# Tuning a minibinder against a sigma-70 region 4 protein

The target is an RNA polymerase sigma-70 region 4 domain-containing protein from Selenomonas, and the sequence used may be just one domain of it. The site is mostly helical, with hydrophobic side chains set among charged ones. Nothing here has been tested at the bench: all structures and binding effects come from a model.

Target sequence: MTAKEYLRHIRDAESDLRSAEADYQRARDDVMNLKAIEYDKDKVSNSHIGDLSDAIAALEKYAERVNAKWDELIAMREEAKERIGEIADGRYREVLMRRYIWGESWEYIAVGMGYSFRQVTRLHGGALRAIAEKMS

Starting binder, 86 residues: DKEEAREELYELKRLFRAKIAAKLPFFNPEVKDAIFKIFDRAFQDVLPPIEKGSPDPIYNFVRVYVIVESMIHEEQRRRRRERLRQ

Computed backbone of the complex, before any changes:
């Protein structure tokens, strides 16, 4: 696994968390809207408890999945911080922290570090090589 | 039928209390007690309409459960967001 792939896994975990939260919200909306459907139809039936229980169970499973995705993201960020912290060059550590942990744009990083865009690009390439050597 | 609706409401109360209890192990006893008081108060508010044969309070009671569940979910998210920022 390359250094770039490793750091991309944090972004994948963020995407997974957003997807899990969307699923939770959809399940919540489904439960909140059951009343409207049953008012409009002869589906006001004696099986209400079964349908409501199933909907609530689904909501609870989605809520637990959101929690699990949060915990995965937190663990991945903590591991990445530790590996970045092992890099000897402080400029390499800073560019990786700013880009992949704090989510700063390349323009914001360049201004913050006092570099041109070209200098940040070279620094980033060196930083990726440095973290890759620590992963091997 | 109001007897059927009443039995359904008591079954939902029992079910929802159990589900809330399963979600609270991370909260101190005072927060647990407050959440149960909110839930039990909502049950008392929907019982008289059920006894008059109105089925609508069952869905209002389900909404109260979803609101309580959302509060628990938001607190769990808040704790995790704080950990992420460290």
């Amino acid at each position: 696994m390359t250094a770039k792939e490793y750091l991309r896994h944090i972004r994948d975990a963020e995407s997974d968390l957003r997807s899990a939260e969307a699923d939770y919200q959809r399940a919540r909306d489904d439960v909140m809207n059951l009343k409207a459907i049953e008012y409009d139809k002869d589906k006001v039936s004696n099986s209400h408890i079964g349908d409501l229980s199933d909907a609530i169970a689904a909501l609870e499973k989605y809520a637990e999945r959101v929690n699990a995705k949060w915990d995965e993201l937190i663990a991945m960020r903590e591991e990445a911080k530790e590996r970045i912290g092992e890099i000897a060059d402080g400029r390499y550590r800073e560019v990786l922290m700013r880009r992949y942990i704090w989510g700063e744009s390349w323009e914001y990083i360049a201004v913050g570090m006092g570099y041109s865009f070209r200098q940040v690009t070279r620094l980033h390439g060196g930083a990726l090589r440095a973290i890759a050597e620590k992963m091997s | 039928d109001k007897e059927e609706a009443r039995e359904e409401l008591y079954e939902l109360k029992r079910l929802f209390r159990a589900k809330i209890a399963a979600k609270l192990p991370f909260f101190n006893p005072e927060v647990k007690d407050a959440i149960f008081k909110i839930f039990d108060r909502a049950f008392q508010d929907v019982l008289p309409p059920i006894e008059k044969g109105s089925p609508d309070p069952i869905y209002n009671f389900v909404r109260v459960y979803v609101i309580v569940e959302s509060m628990i979910h938001e607190e769990q998210r808040r704790r995790r967001r704080e950990r992420l920022r460290q």

The binder's helix 1 lies against target I49, L52, I56 and E60, while helix 3 runs from target M32 past Y24 to W70 and I74. Each mutant is built on and compared with the template, meaning the best design so far. Mutations always refer to the binder.

## E4D+N60D

Q: What happens with an aspartate in helix 1 and another in helix 3?

A: The mutant is predicted to bind more tightly, and it becomes the template. Neither position holds a steady contact with the target, before or after. Binder S70 newly packs against target R28, but the contacts offer no clear explanation, and neither mutation can take the credit alone.

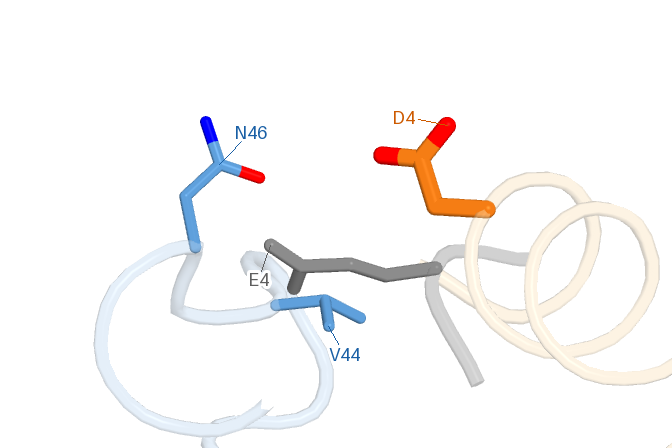
E4D near target V44 and N46, with the old side chain in gray, the new one in orange and target residues in blue. In every panel, a dashed line is a polar contact in that particular model; the description keeps to bonds found in a majority of the models.

## D1G+H73L

Q: How does a glycine at the N-terminus fare alongside a leucine in helix 3?

A: It scores about level with the template, which stays. Position 1 makes no lasting target contact. Binder H73 packs against target Y24 and V66, whereas leucine keeps only Y24. The hydrogen bond to target Y24 passes from binder E69 to S70, which may compensate.

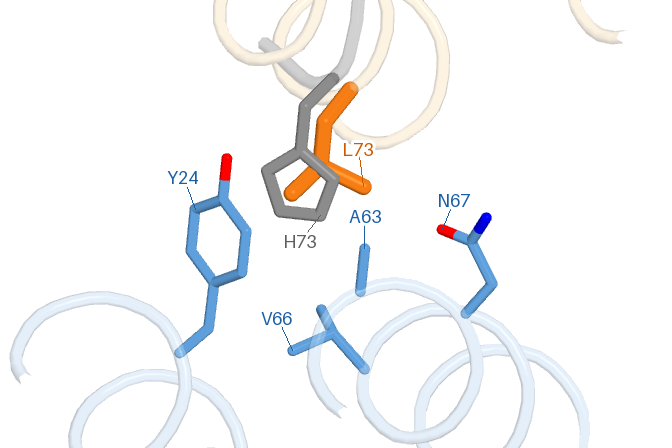
H73L with target Y24, A63, V66 and N67.

## A5L

Q: Does a larger hydrophobic residue early in helix 1 matter?

A: Predicted affinity is essentially unchanged, and the mutation is dropped. Neither alanine nor leucine settles against the target, so the added surface has no partner.

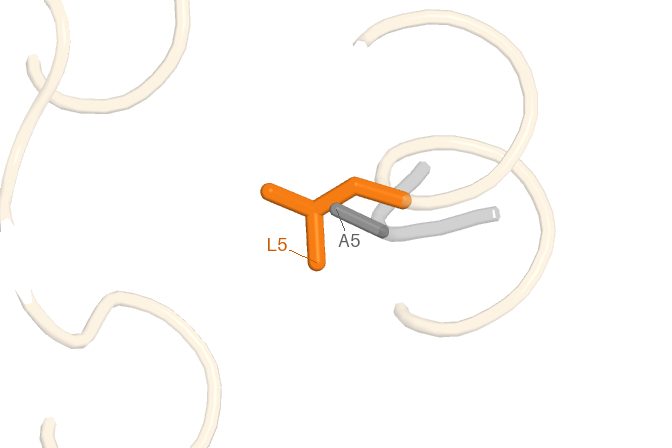
A5L, with the old binder laid onto the new pose and no target residue close enough to draw.

## E69L+R83I

Q: What if two charged residues in helix 3 turn hydrophobic?

A: The calculation has no real preference, so the template stands. Binder E69 packs against and hydrogen-bonds to target Y24, while leucine only grazes Y24, L59 and E60. Binder I83 keeps arginine's packing on target I74 but gives up the salt bridge to D71. Both polar contacts appear dispensable.

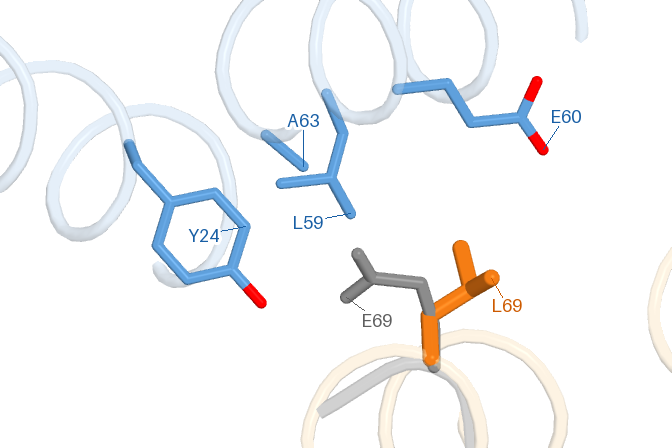
E69L with target Y24, L59, E60 and A63.

## D4R+R77H

Q: How about an arginine added to helix 1 and another replaced in helix 3?

A: The pair is expected to leave affinity much as it is, and is not kept. Binder R4 gains a hydrogen bond to target N46. At binder position 77, histidine trades the salt bridge to target E21 for packing and a hydrogen bond with W70. The gains and losses may cancel.

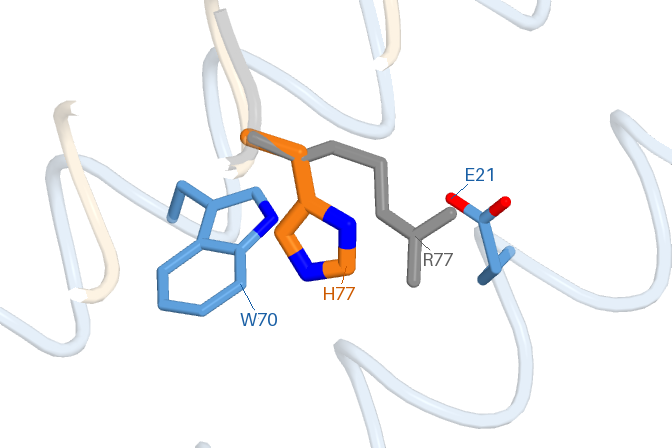
R77H with target E21 and W70.

## V66D+R80T

Q: What do aspartate and threonine do at these helix 3 positions?

A: The mutant scores far below the template and is discarded. The model can no longer place the binder with confidence. In the template, binder V66 nestles among target R28, V31, M32 and L59, and binder R80 engages target N67, W70, D71 and I74. Burying a charge in the valine's largely hydrophobic niche is probably costly, and threonine lacks arginine's reach, but the two effects cannot be separated.

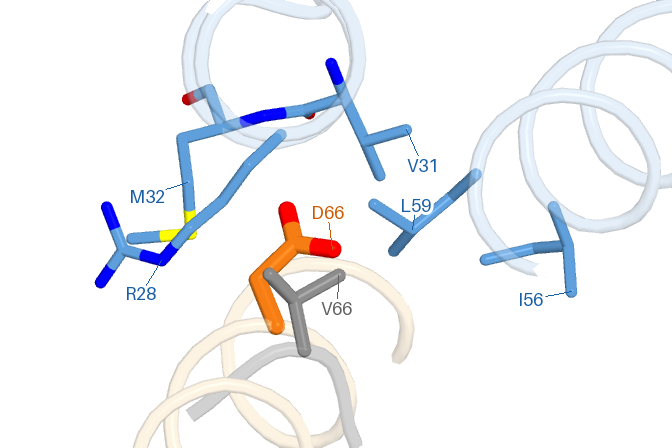
V66D, laid onto the earlier design's pose, with target R28, V31, M32, I56 and L59.

## Y65L

Q: How does leucine compare with tyrosine in helix 3?

A: Y65L is expected to reduce affinity, so tyrosine stays. Both residues pack against target I56, but only tyrosine has a hydroxyl to hydrogen-bond with target E60. A new salt bridge from binder K23 to E60 apparently does not make up for it. This spot seems to suit a side chain with both a nonpolar face and a polar tip.

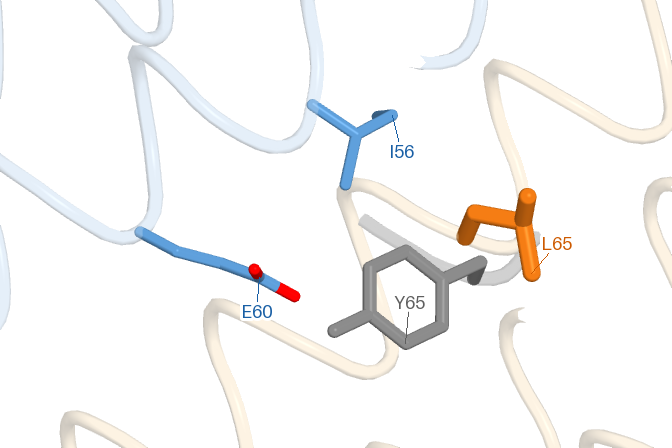
Y65L with target I56 and E60.

## F16M+L84Y

Q: What if helix 1 loses an aromatic ring and helix 3 gains one?

A: Predicted binding hardly moves, and neither mutation is kept. Binder M16 packs on target I56 as phenylalanine does. Binder Y84 retains leucine's packing with target W70, L73, I74 and R77, and adds a hydrogen bond to E14 with no evident net benefit.

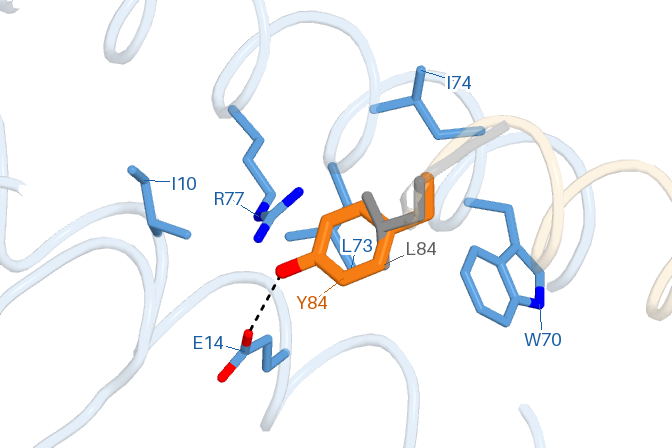
L84Y with target E14, W70, L73, I74 and R77.

## R77K+R80K

Q: Does it matter whether arginine or lysine supplies the positive charge on helix 3?

A: The lysine pair is favored by the calculation and becomes the template. Binder K77 keeps the salt bridge to target E21 and also packs against W70. Binder K80 loses touch with target N67 but holds on to W70, I74 and the salt bridge to D71. Lysine's flexible chain plausibly lies along the tryptophan while its charged tip reaches an acid.

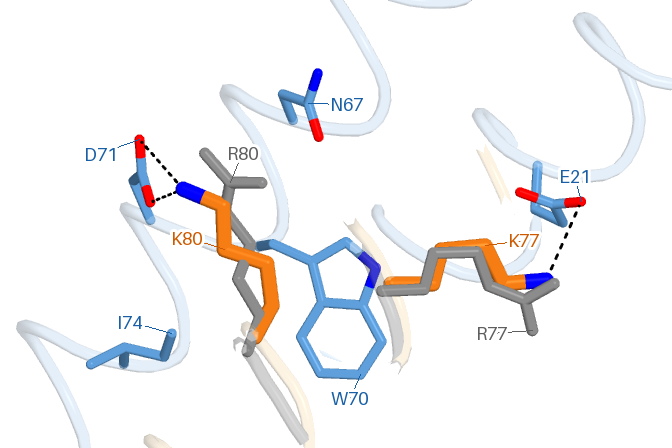
R80K and R77K with target E21, N67, W70, D71 and I74.

## K80R

Q: What happens when only position 80 returns to arginine?

A: The mutant is expected to bind about as well, so K80 remains. Arginine restores the hydrogen bond to target N67 and shares lysine's other partners. Since either residue serves here, R77K is the likelier source of the previous gain.

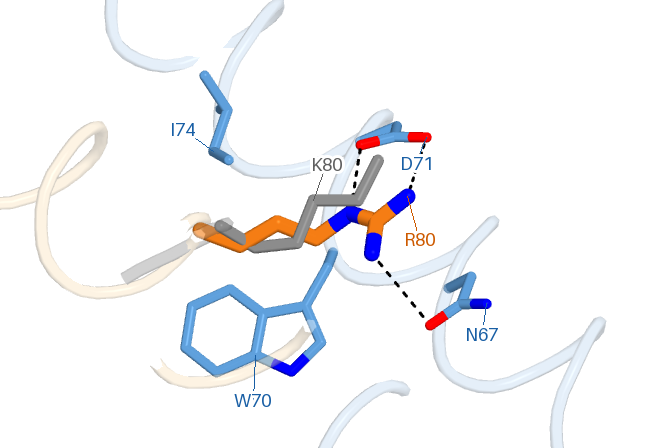
K80R with target N67, W70, D71 and I74.

## L84M

Q: How does methionine fare near the end of helix 3?

A: It scores on a par with leucine and is not adopted. Binder L84 packs against target L73, I74 and R77 in this template, and methionine reaches W70 as well. The patch seems to accept either hydrophobic chain.

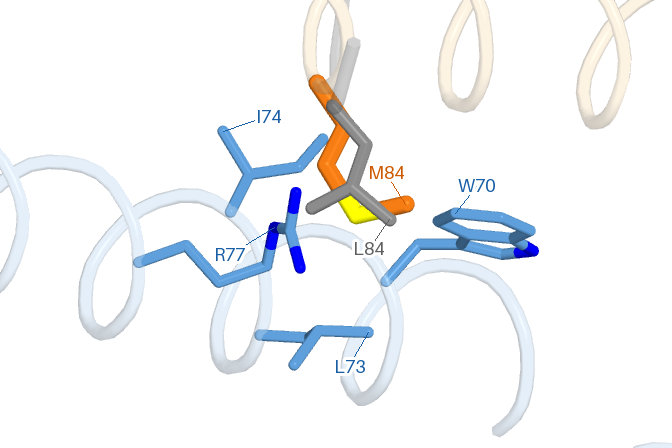
L84M with target W70, L73, I74 and R77.

## E69W+L84K

Q: What do a tryptophan and a lysine bring to helix 3?

A: This mutant is predicted to bind more weakly and is set aside. Binder W69 leaves target Y24 for L59, E60 and A63. Binder K84 loses target I74 and puts a positive charge beside target R77. Charge repulsion or the bulky ring could be responsible, since neither mutation is tested alone.

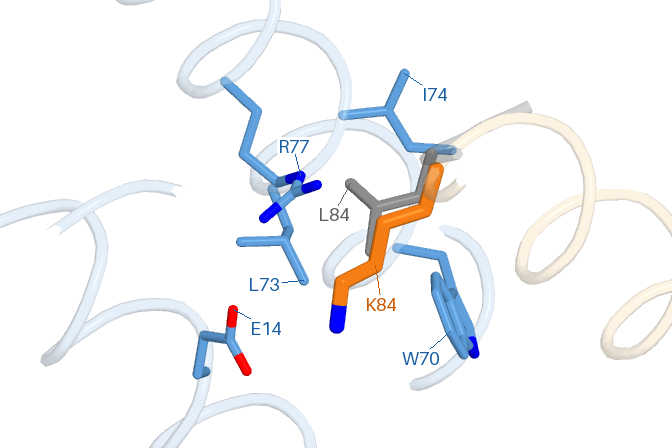
L84K with target E14, W70, L73, I74 and R77.

## E69L+H73L

Q: What if these two leucines appear together in helix 3?

A: No appreciable change in affinity is expected, and the template is retained. Binder L69 swaps target Y24 for L59. Binder L73 loses histidine's hydrogen bond to target E21 but packs on Y24, A63 and V66. Nonpolar packing, perhaps helped by a new hydrogen bond from binder S70 to target Y24, seems to cover the loss.

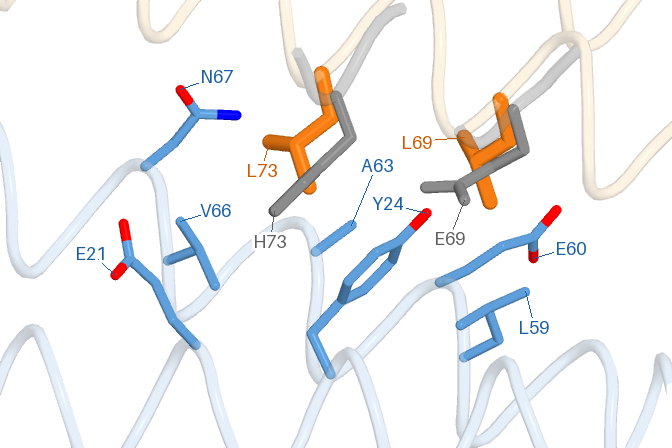
H73L and E69L with target E21, Y24, L59, E60, A63, V66 and N67.

## E8V+K19Y

Q: How does helix 1 respond to losing two charges?

A: The calculation neither favors nor disfavors the pair, which is left behind. Binder V8 packs against target I49 as glutamate does, and binder Y19 takes over lysine's contacts with target I56 and E60. These positions may contribute more through packing than charge.

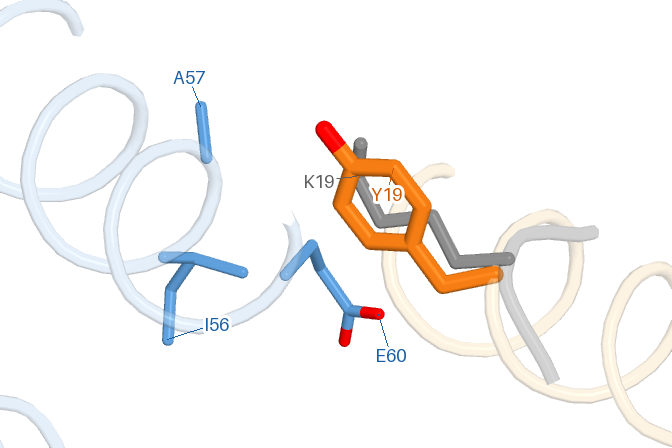
K19Y with target I56, A57 and E60.

## H73F

Q: What does phenylalanine do in place of the helix 3 histidine?

A: H73F is expected to be a weaker binder, so histidine stays. The new ring packs on target Y24, A63 and V66 but cannot hydrogen-bond to E21. Leucine loses that bond too, without a penalty in its paired mutant, so the bond alone is an unlikely explanation. The larger, rigid ring may fit less comfortably.

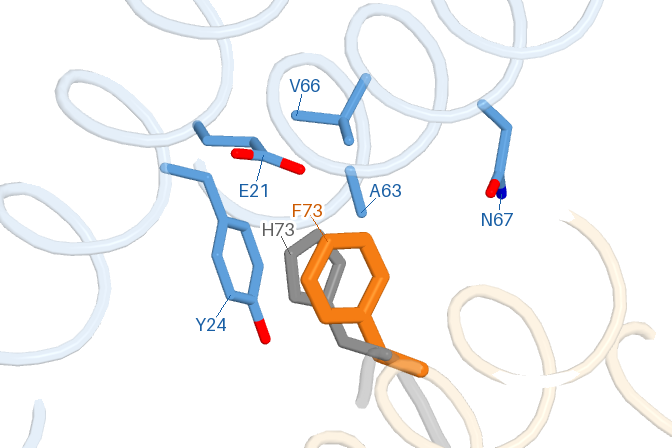
H73F with target E21, Y24, A63, V66 and N67.

## R83Y

Q: How does tyrosine compare with arginine late in helix 3?

A: The two score about the same, and arginine is retained. Tyrosine keeps the packing on target I74 and exchanges the salt bridge to D71 for packing and a hydrogen bond with E78. As with isoleucine earlier, the charge appears optional.

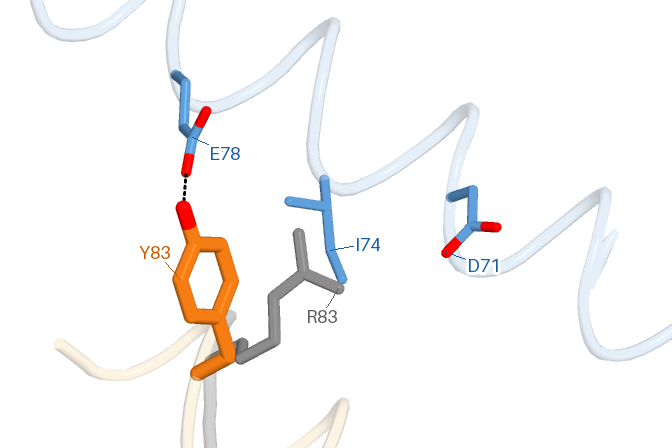
R83Y with target D71, I74 and E78.

## K77R+L84V

Q: What follows from restoring arginine at 77 and shortening residue 84?

A: The combination is disfavored by the calculation and is not carried forward. Binder R77 keeps the salt bridge to target E21 but loses W70. Binder V84 touches target W70, I74 and R77 but no longer reaches L73. The result fits a preference for lysine at 77, although the shorter valine may also contribute.

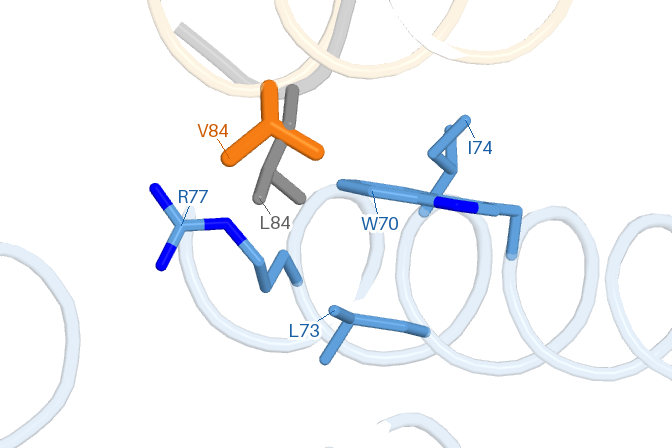
L84V with target W70, L73, I74 and R77.

## V66F

Q: What happens when an aromatic ring replaces this helix 3 valine?

A: V66F scores below the template, so valine stays. Phenylalanine keeps target V31 and L59 and picks up I56, but loses R28 and M32. The ring probably cannot occupy the same niche. Together with the aspartate mutant, this suggests a need for something both compact and nonpolar.

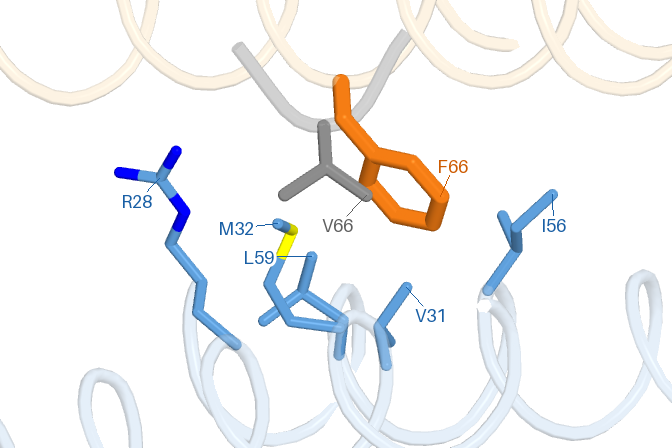
V66F with target R28, V31, M32, I56 and L59.

## D56A

Q: What is the effect of trimming a helix 3 aspartate to alanine?

A: D56A is expected to enhance affinity, and it becomes the template. Binder D56 hydrogen-bonds to target H48, whereas alanine merely brushes Y39. Elsewhere, binder I67 gains packing on target M32, but that also happens in mutants with no predicted gain. The contacts do not explain the result, though alanine's helix preference or the removal of a charge that must shed water might.

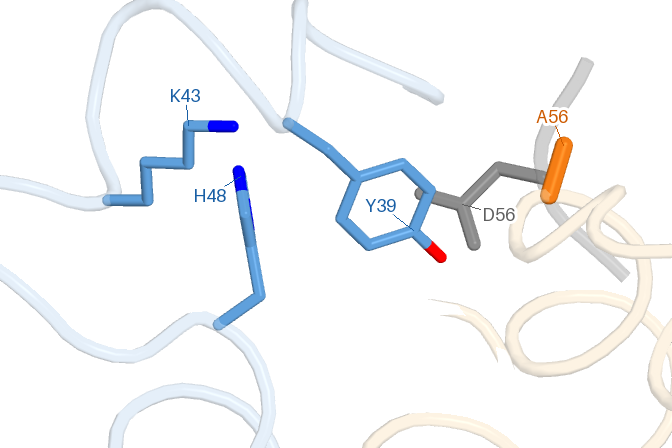
D56A with target Y39, K43 and H48.

## The resulting design

The best design overall carries E4D+D56A+N60D+R77K+R80K. It scores far above the starting binder, and its interface is predicted with confidence.

Final sequence: DKEDAREELYELKRLFRAKIAAKLPFFNPEVKDAIFKIFDRAFQDVLPPIEKGSPAPIYDFVRVYVIVESMIHEEQKRRKRERLRQ

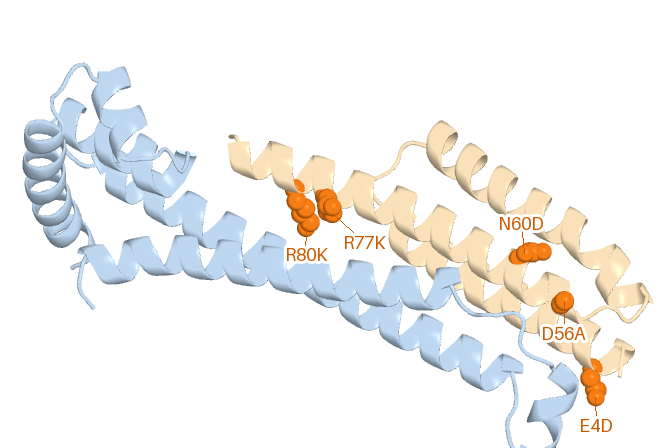
The final complex, with the target in pale blue, the binder in pale orange and side chains that differ from the start as orange spheres.

## What this target wants from a binder

The predictions favor an interface carried mainly by helix 3. Binder position 66 suits a compact hydrophobic residue, valine, against target V31, M32 and L59. Position 65 suits tyrosine, which covers target I56 and hydrogen-bonds to E60. Binder Y59, V62 and R63 extend the modelled interface toward target L52 and M32, though they are never varied. Helix 1 adds packing on target I49 and I56 and tolerates the substitutions tried there.

Around target W70, the predictions favor long, positive side chains: lysine at binder 77, reaching target E21, and lysine or arginine at binder 80, reaching target D71. Binder 84 accepts leucine, methionine or tyrosine against target L73 and I74, and binder 73 takes histidine or leucine. Alanine is preferred to aspartate at binder 56, and the D4 and D60 pair is favored for reasons the contacts leave open.

The calculation argues against phenylalanine at binder 66 or 73 and leucine at 65. V66D+R80T is the clearest combination to avoid, while E69W+L84K and K77R+L84V are also disfavored as pairs. Added hydrogen bonds do not reliably improve predicted binding here, and side-chain fit appears to matter at least as much.